# Shaping a minibinder for the VdcA GGDEF domain

The target is the GGDEF domain of the diguanylate cyclase VdcA from Vibrio cholerae serotype O1: QQVSLIMLDIDHFKALNDNYGHLFGDQIIRAIAKRLQSLCRDGVTAYRYGGEEFALIAPHKSLRIARQFAESVRRSIEKLTVKDRRSGQSVGSITASFGVVEKIEGDSLESLIGRADGLLYEAKNLGRNRVMPL

The starting design is a minibinder of 92 residues: NSAALAFIVFVWLFLEDDDPSMREVFKELAKVLNKYRLASLKGDKKAEKYKEEAKEILEEAEKRYKKLGDKVSFATRFMFLLSLDVKESLNQ

The site spans target strands carrying Val3, Thr45, Tyr47, Ile57 and Pro59, nearby loops, and a helix carrying Leu109, Leu112 and Ile113. The binder covers this largely hydrophobic surface with its helices 1 and 4. All structures and binding outcomes here are computed, not measured. Each candidate is made from, and compared with, the best design so far, called the baseline.

## The contact faces of helices 1 and 4

The first candidate combines L13W and F78L and is predicted to impair binding. In the baseline, binder Leu13 in helix 1 rests against target Gln1, Val3 and Lys103, while binder Phe78 in helix 4 bridges target Tyr47, Tyr49, Ile57, Leu109 and Ile113. The candidate cannot be placed reliably on the target. Tryptophan may crowd the first spot, or leucine may underfill the second.

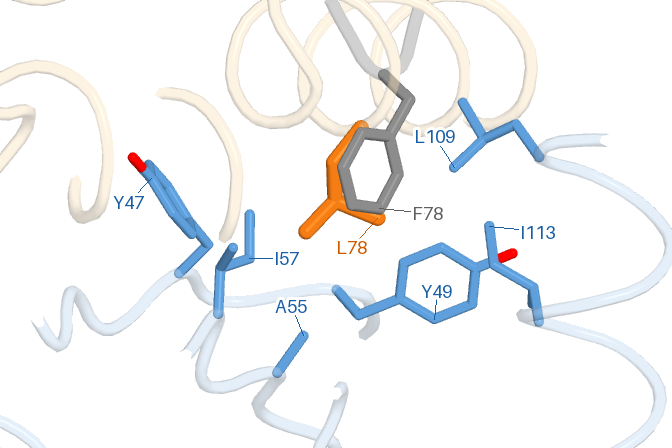
F78L, with the old side chain gray, the new one orange, and target Tyr47, Tyr49, Ile57, Leu109 and Ile113 blue. Each close-up shows one of several predicted models, with close polar atoms joined by dashes; a bond that most other predictions lack is treated as absent in the text.

R77K leaves predicted binding essentially unchanged. Binder Arg77 in helix 4 only grazes target Tyr49, and lysine keeps the positive charge without finding a lasting partner, so there seems to be little to lose. The baseline keeps arginine.

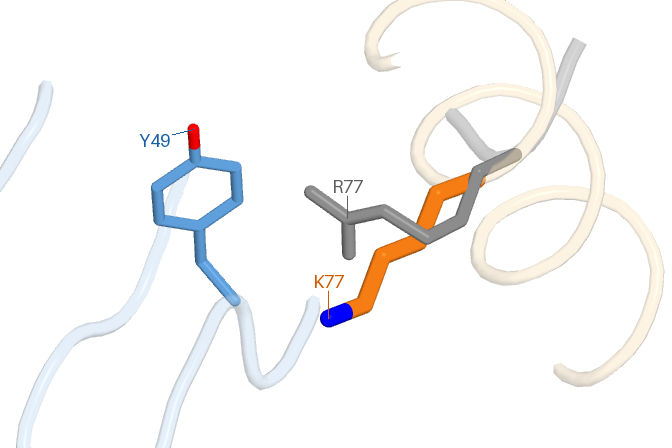
R77K beside target Tyr49.

On its own, S2Q is predicted to impair binding. Binder Ser2, at the start of helix 1, lies against target Gly43 and Thr45, and with glutamine the model finds no convincing arrangement of the complex. The longer side chain may fit poorly where this target loop meets the strand.

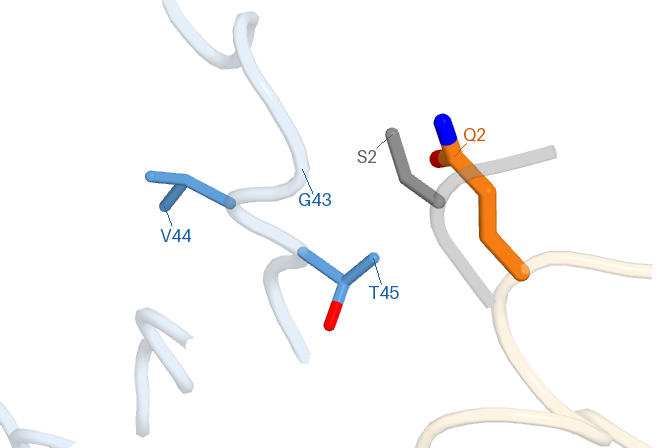
S2Q near target Gly43, Val44 and Thr45.

Together, S2H, F10W and L82V are predicted to impair binding. Besides enlarging position 2, they alter two binder residues that share target Ile57: Phe10, which also meets target Leu109, and Leu82, which also meets target Tyr47. Adding bulk on helix 1 while trimming helix 4 could spoil the fit, but the new placement is uncertain and no single substitution can be blamed.

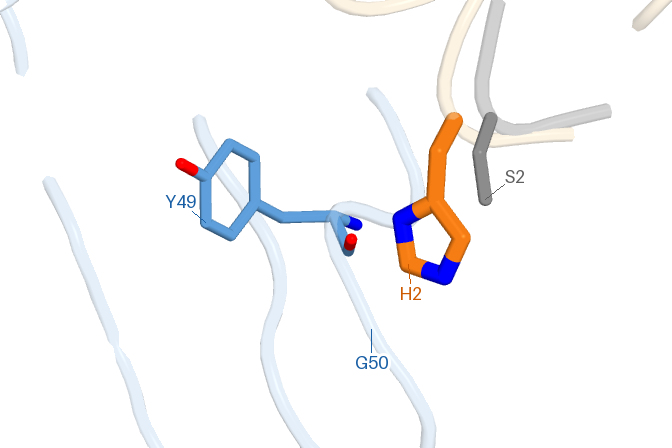
S2H, with the old binder laid onto the new pose and target Tyr49 and Gly50 drawn.

## The rim and the hydrophobic center

The pair L5Y and D85A is predicted to improve binding greatly. Binder Tyr5 keeps the leucine's contact with target Pro59 and adds a hydrogen bond to target His60. On helix 4, Asp85 only brushes target Ala46 and Tyr47, whereas alanine settles against that tyrosine. Binder Arg77 also gains a hydrogen bond to the backbone of target Tyr49. Removing a carboxylate beside an aromatic surface may lower the cost of shedding water, though the two substitutions are not separated here. Both enter the baseline.

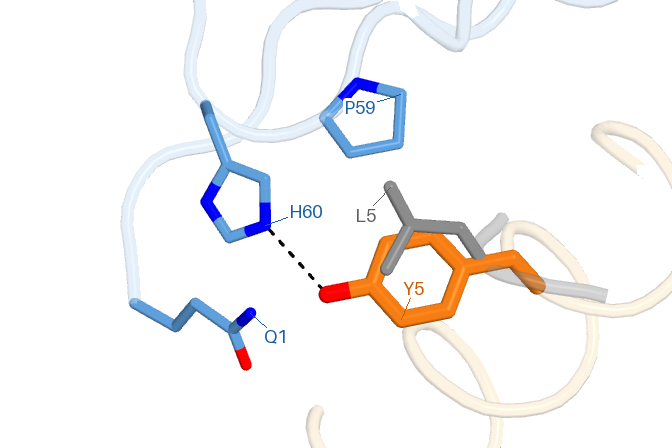
L5Y with target Gln1, Pro59 and His60.

A candidate carrying Y5L, F10L and D18F is predicted to improve binding. Restoring binder Leu5 gives up the hydrogen bond to target His60, so that bond appears dispensable. Binder Phe10 touches target Val3, Ile57, Leu109 and Leu112, while leucine keeps only Ile57. In a binder loop, Asp18 has no lasting partner and its replacement just reaches target Leu109. These contacts do not readily explain the gain. The candidate becomes the baseline, with Ala85 retained.

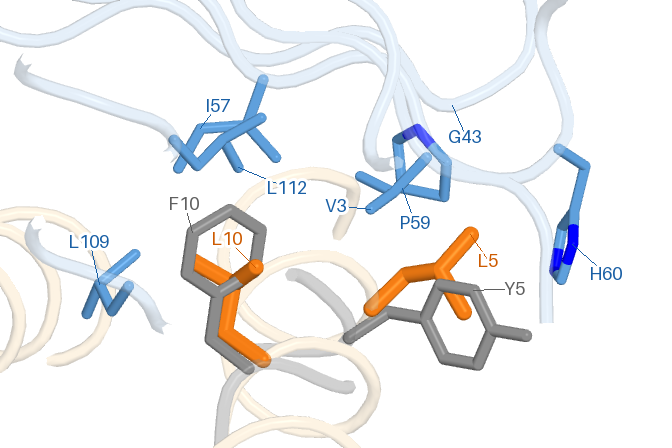
F10L and Y5L among target Val3, Ile57, Pro59, His60, Leu109 and Leu112.

L81F with L82H, both in helix 4, is predicted to impair binding. Their partners stay the same: target Tyr47 and Tyr49 for position 81, and target Tyr47 and Ile57 for position 82. However, the backbone of binder Phe78 loses a hydrogen bond to target Tyr47. The rings may shift the helix, and polar histidine may be a poor neighbor for isoleucine.

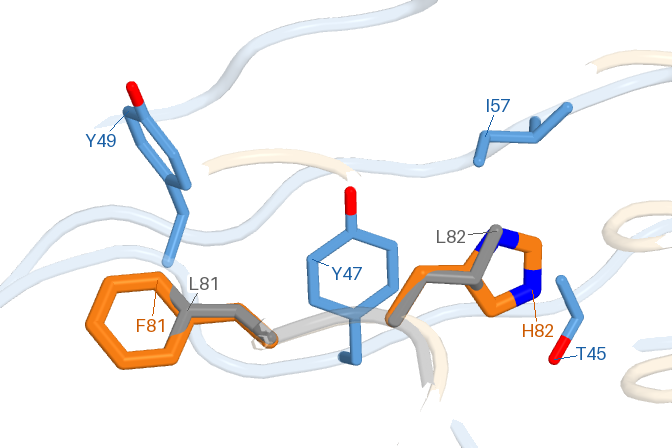
L82H and L81F against target Thr45, Tyr47, Tyr49 and Ile57.

## The supporting helices and the tyrosine patch

I57L, in the binder's own helix 3, makes no appreciable difference to predicted binding. Neither side chain holds a contact with the target, and exchanging similar hydrophobic residues probably preserves the fold. The substitution is not kept.

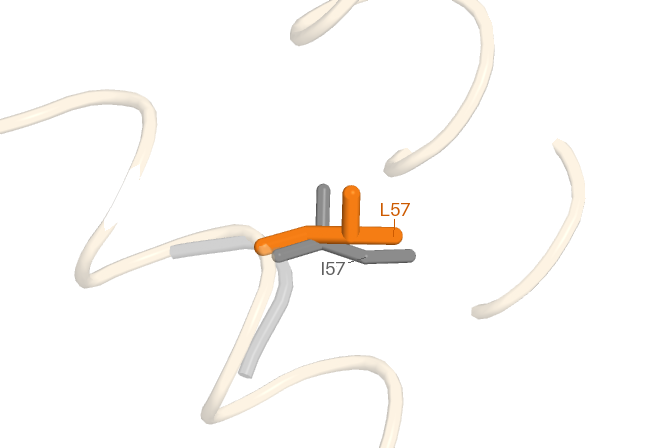
I57L in the binder, with no target residue near enough to draw.

Combining A75M and L81I is predicted to impair binding. In helix 4, Ala75 touches only target Leu109, while methionine also reaches target Glu110 and Ile113. Binder Ile81 still meets both target tyrosines. Yet binder Leu10 and Phe78 lose target Ile57, and Phe78 also loses target Leu109. New contacts, including hydrogen bonds from the start of helix 1 to target Thr45, apparently fail to make up for a looser center.

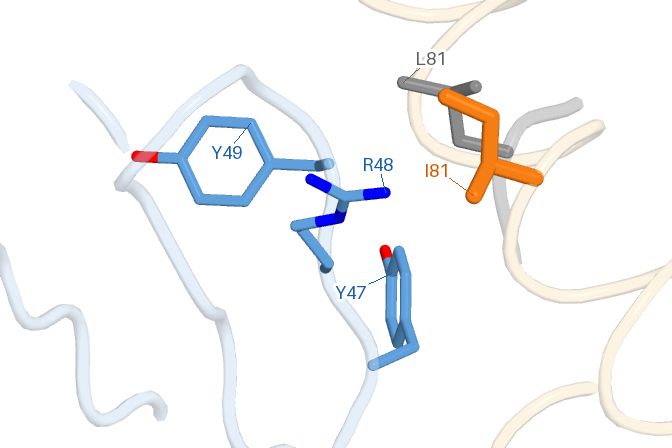
L81I beside target Tyr47, Arg48 and Tyr49.

With S2N, L5Y and K63E, predicted binding stays about level. Binder Asn2 keeps the serine's contacts and hydrogen-bonds to the backbone of target Val44, and binder Tyr5 regains its bond to target His60. Position 63, in helix 3, stays out of the interface. Added hydrogen bonds need not pay, perhaps because they replace bonds to water, and binder Phe74 meanwhile loses target Tyr49 and Ile113. The baseline stands.

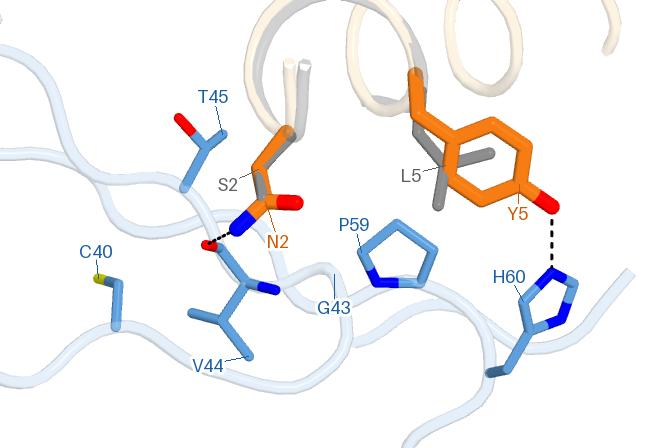
S2N and L5Y with target Gly43, Val44, Thr45, Pro59 and His60.

R77L, F78Y and L82E, all in helix 4, are predicted to impair binding severely. Binder Arg77 has only a glancing contact in the baseline, but Phe78 is surrounded by target Tyr47, Tyr49, Ala55, Ile57, Leu109 and Ile113, with binder Leu82 alongside. No dependable bound structure emerges for the candidate. Burying a hydroxyl and a carboxylate in this nonpolar patch is a plausible cause.

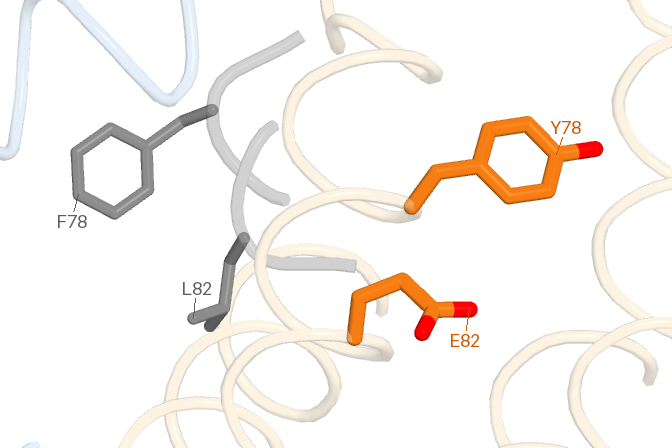
F78Y and L82E, with the old binder laid onto the new pose and no target residue near enough to draw.

The combination of S2N, L5R and L81D is predicted to impair binding sharply. Binder Asn2 again bonds to target Val44, but binder Arg5 leaves target Pro59 and only skims target Gly43. Binder Asp81 keeps target Tyr47 and loses target Tyr49, and the backbone hydrogen bond of binder Phe78 disappears. Since asparagine is tolerated in an earlier candidate, replacing two leucines with charged residues is the likelier problem.

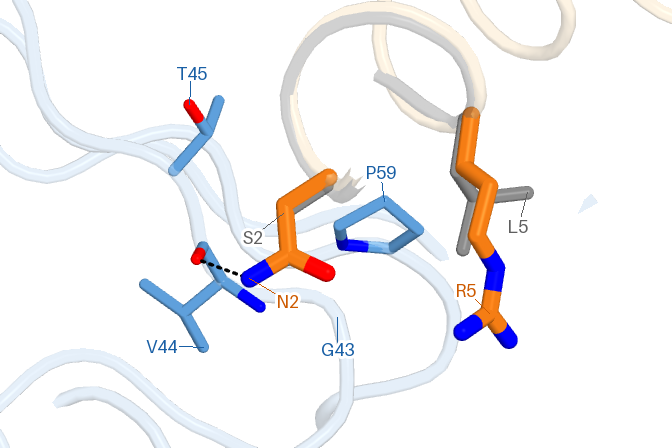
S2N and L5R near target Gly43, Val44, Thr45 and Pro59.

## Along helix 1 and across to helix 4

L13A alone is predicted to impair binding. Binder Leu13 spans target Gln1, Val3 and Lys103, whereas alanine reaches only the lysine. Binder Val9 and Leu10 pick up target Val3, but this apparently does not replace the longer side chain at position 13.

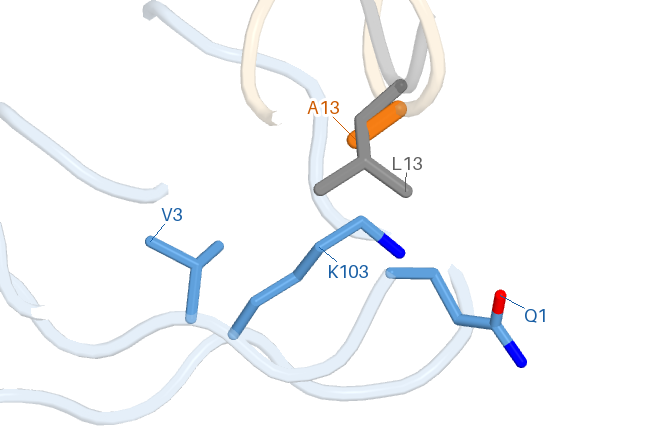
L13A with target Gln1, Val3 and Lys103.

One position away, W12Q is predicted to improve binding. Binder Trp12 makes no sustained contact, and glutamine only brushes target Gln1, so direct contacts explain little. A polar side chain may simply suit this peripheral position better than a large aromatic ring. Gln12 joins the baseline.

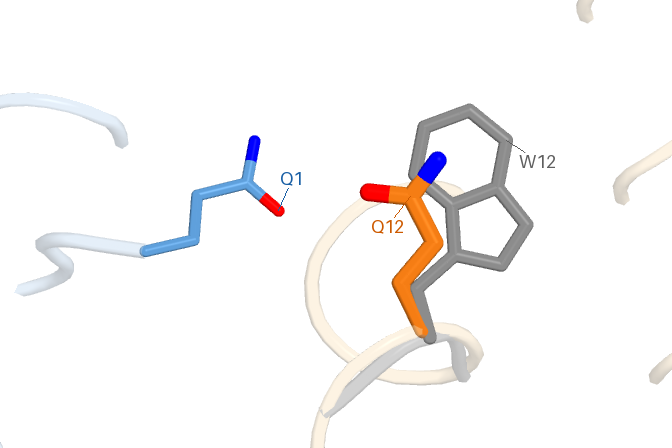
W12Q beside target Gln1.

S2N, A30G and E52Q together are predicted to leave binding much as it is. Binder Asn2 once more adds its hydrogen bond to the backbone of target Val44, while positions 30 and 52, in helices 2 and 3, remain out of contact. Binder Val9 and Leu10 lose target Pro59 and Ile57, respectively, which may offset the bond. None of the substitutions is carried forward.

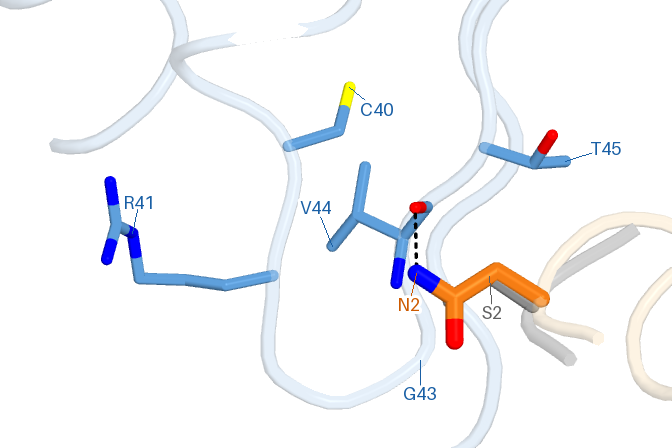
S2N near target Cys40, Arg41, Gly43, Val44 and Thr45.

A candidate with A3T, D17E and L81E is predicted to impair binding. Binder Thr3 turns a faint contact with target Thr45 into a hydrogen bond, and binder Glu17 preserves the aspartate's bond to the backbone of target Leu109. Binder Glu81 keeps target Tyr49 but loses target Tyr47, as does binder Phe78. A charge disturbing the tyrosine patch is a reasonable suspect, though it is not tested alone.

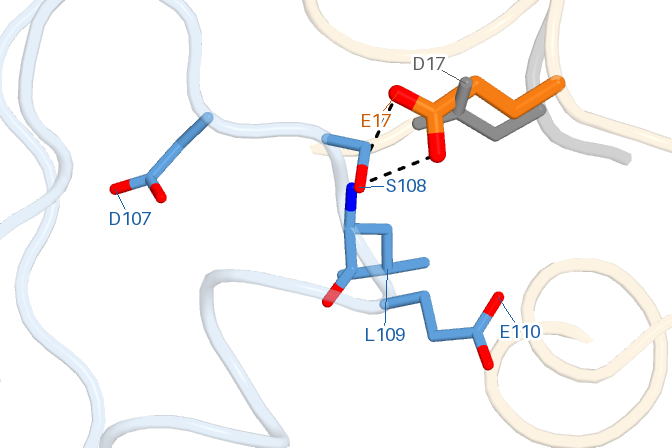
D17E with target Asp107, Ser108, Leu109 and Glu110.

Making S2N, F14L and L81H at once is predicted to impair binding strongly. Binder Asn2 forms its usual bond, and binder His81 still meets both target tyrosines, although with a more polar side chain. Binder Phe14 sits among target Lys103, Ser108, Leu109 and Leu112, and leucine falls short of the last. Either the shorter reach or the added polarity could contribute.

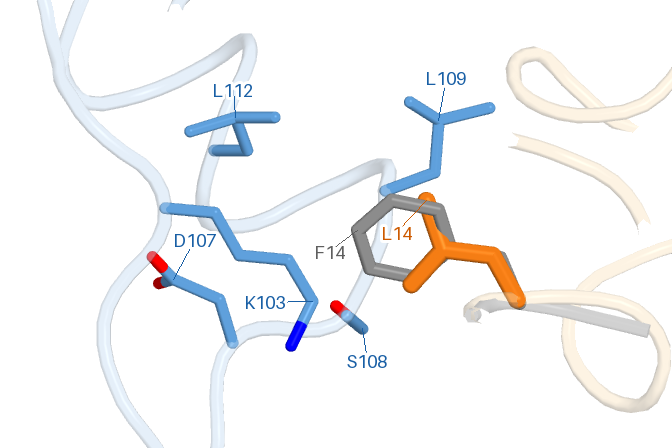
F14L among target Lys103, Ser108, Leu109 and Leu112.

By itself, F14A is predicted to impair binding greatly. Of the ring's contacts, alanine retains only a light touch on target Leu109, and binder Phe78 also loses target Ile57. This isolates position 14 and suggests that the space beside the target helix needs a large hydrophobic side chain.

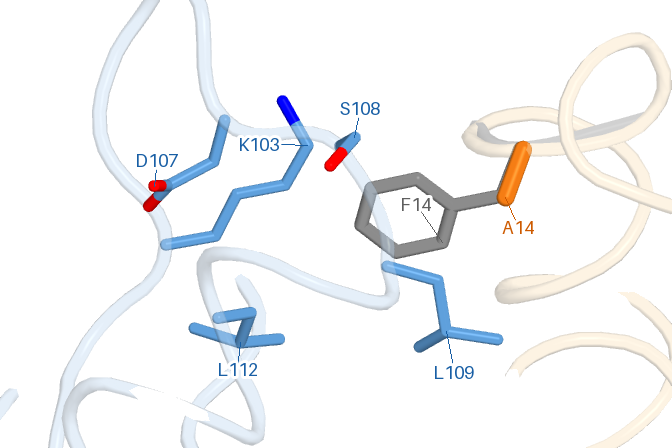
F14A among target Lys103, Ser108, Leu109 and Leu112.

## The whole interface

The best design is the W12Q candidate, which also carries F10L, D18F and D85A and is predicted to bind far better than the start: NSAALAFIVLVQLFLEDFDPSMREVFKELAKVLNKYRLASLKGDKKAEKYKEEAKEILEEAEKRYKKLGDKVSFATRFMFLLSLAVKESLNQ

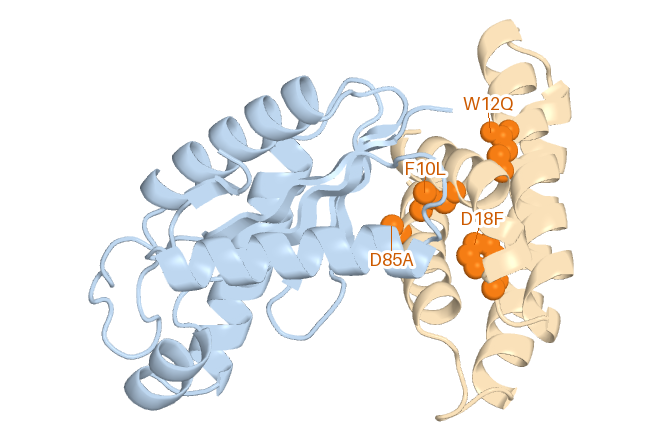
The final complex, with the target pale blue, the binder pale orange and side chains that differ from the start as orange spheres.

The predictions favor a binder with two phenylalanine anchors: Phe14 against target Leu109 and Leu112, and Phe78 between the target's strands and helix. The evidence for Phe14 is direct, while that for Phe78 rests on its contacts and on combined substitutions. Around them, the favored binder has Leu13 on target Val3, Leu81 and Leu82 on target Tyr47, Leu10 on target Ile57, and leucine or tyrosine at position 5 over target Pro59. Binder Asp17 supplies a hydrogen bond to the backbone of target Leu109.

At the binder's rim, the predictions favor glutamine over tryptophan at position 12 and accept serine or asparagine, but not glutamine, at position 2. Ala85 and Phe18 belong to favorable combinations, though neither is tested alone. The patterns to avoid are shrinking positions 13 and 14, bringing charged or polar groups to positions 78, 81 and 82, and adding peripheral hydrogen bonds at the expense of central packing.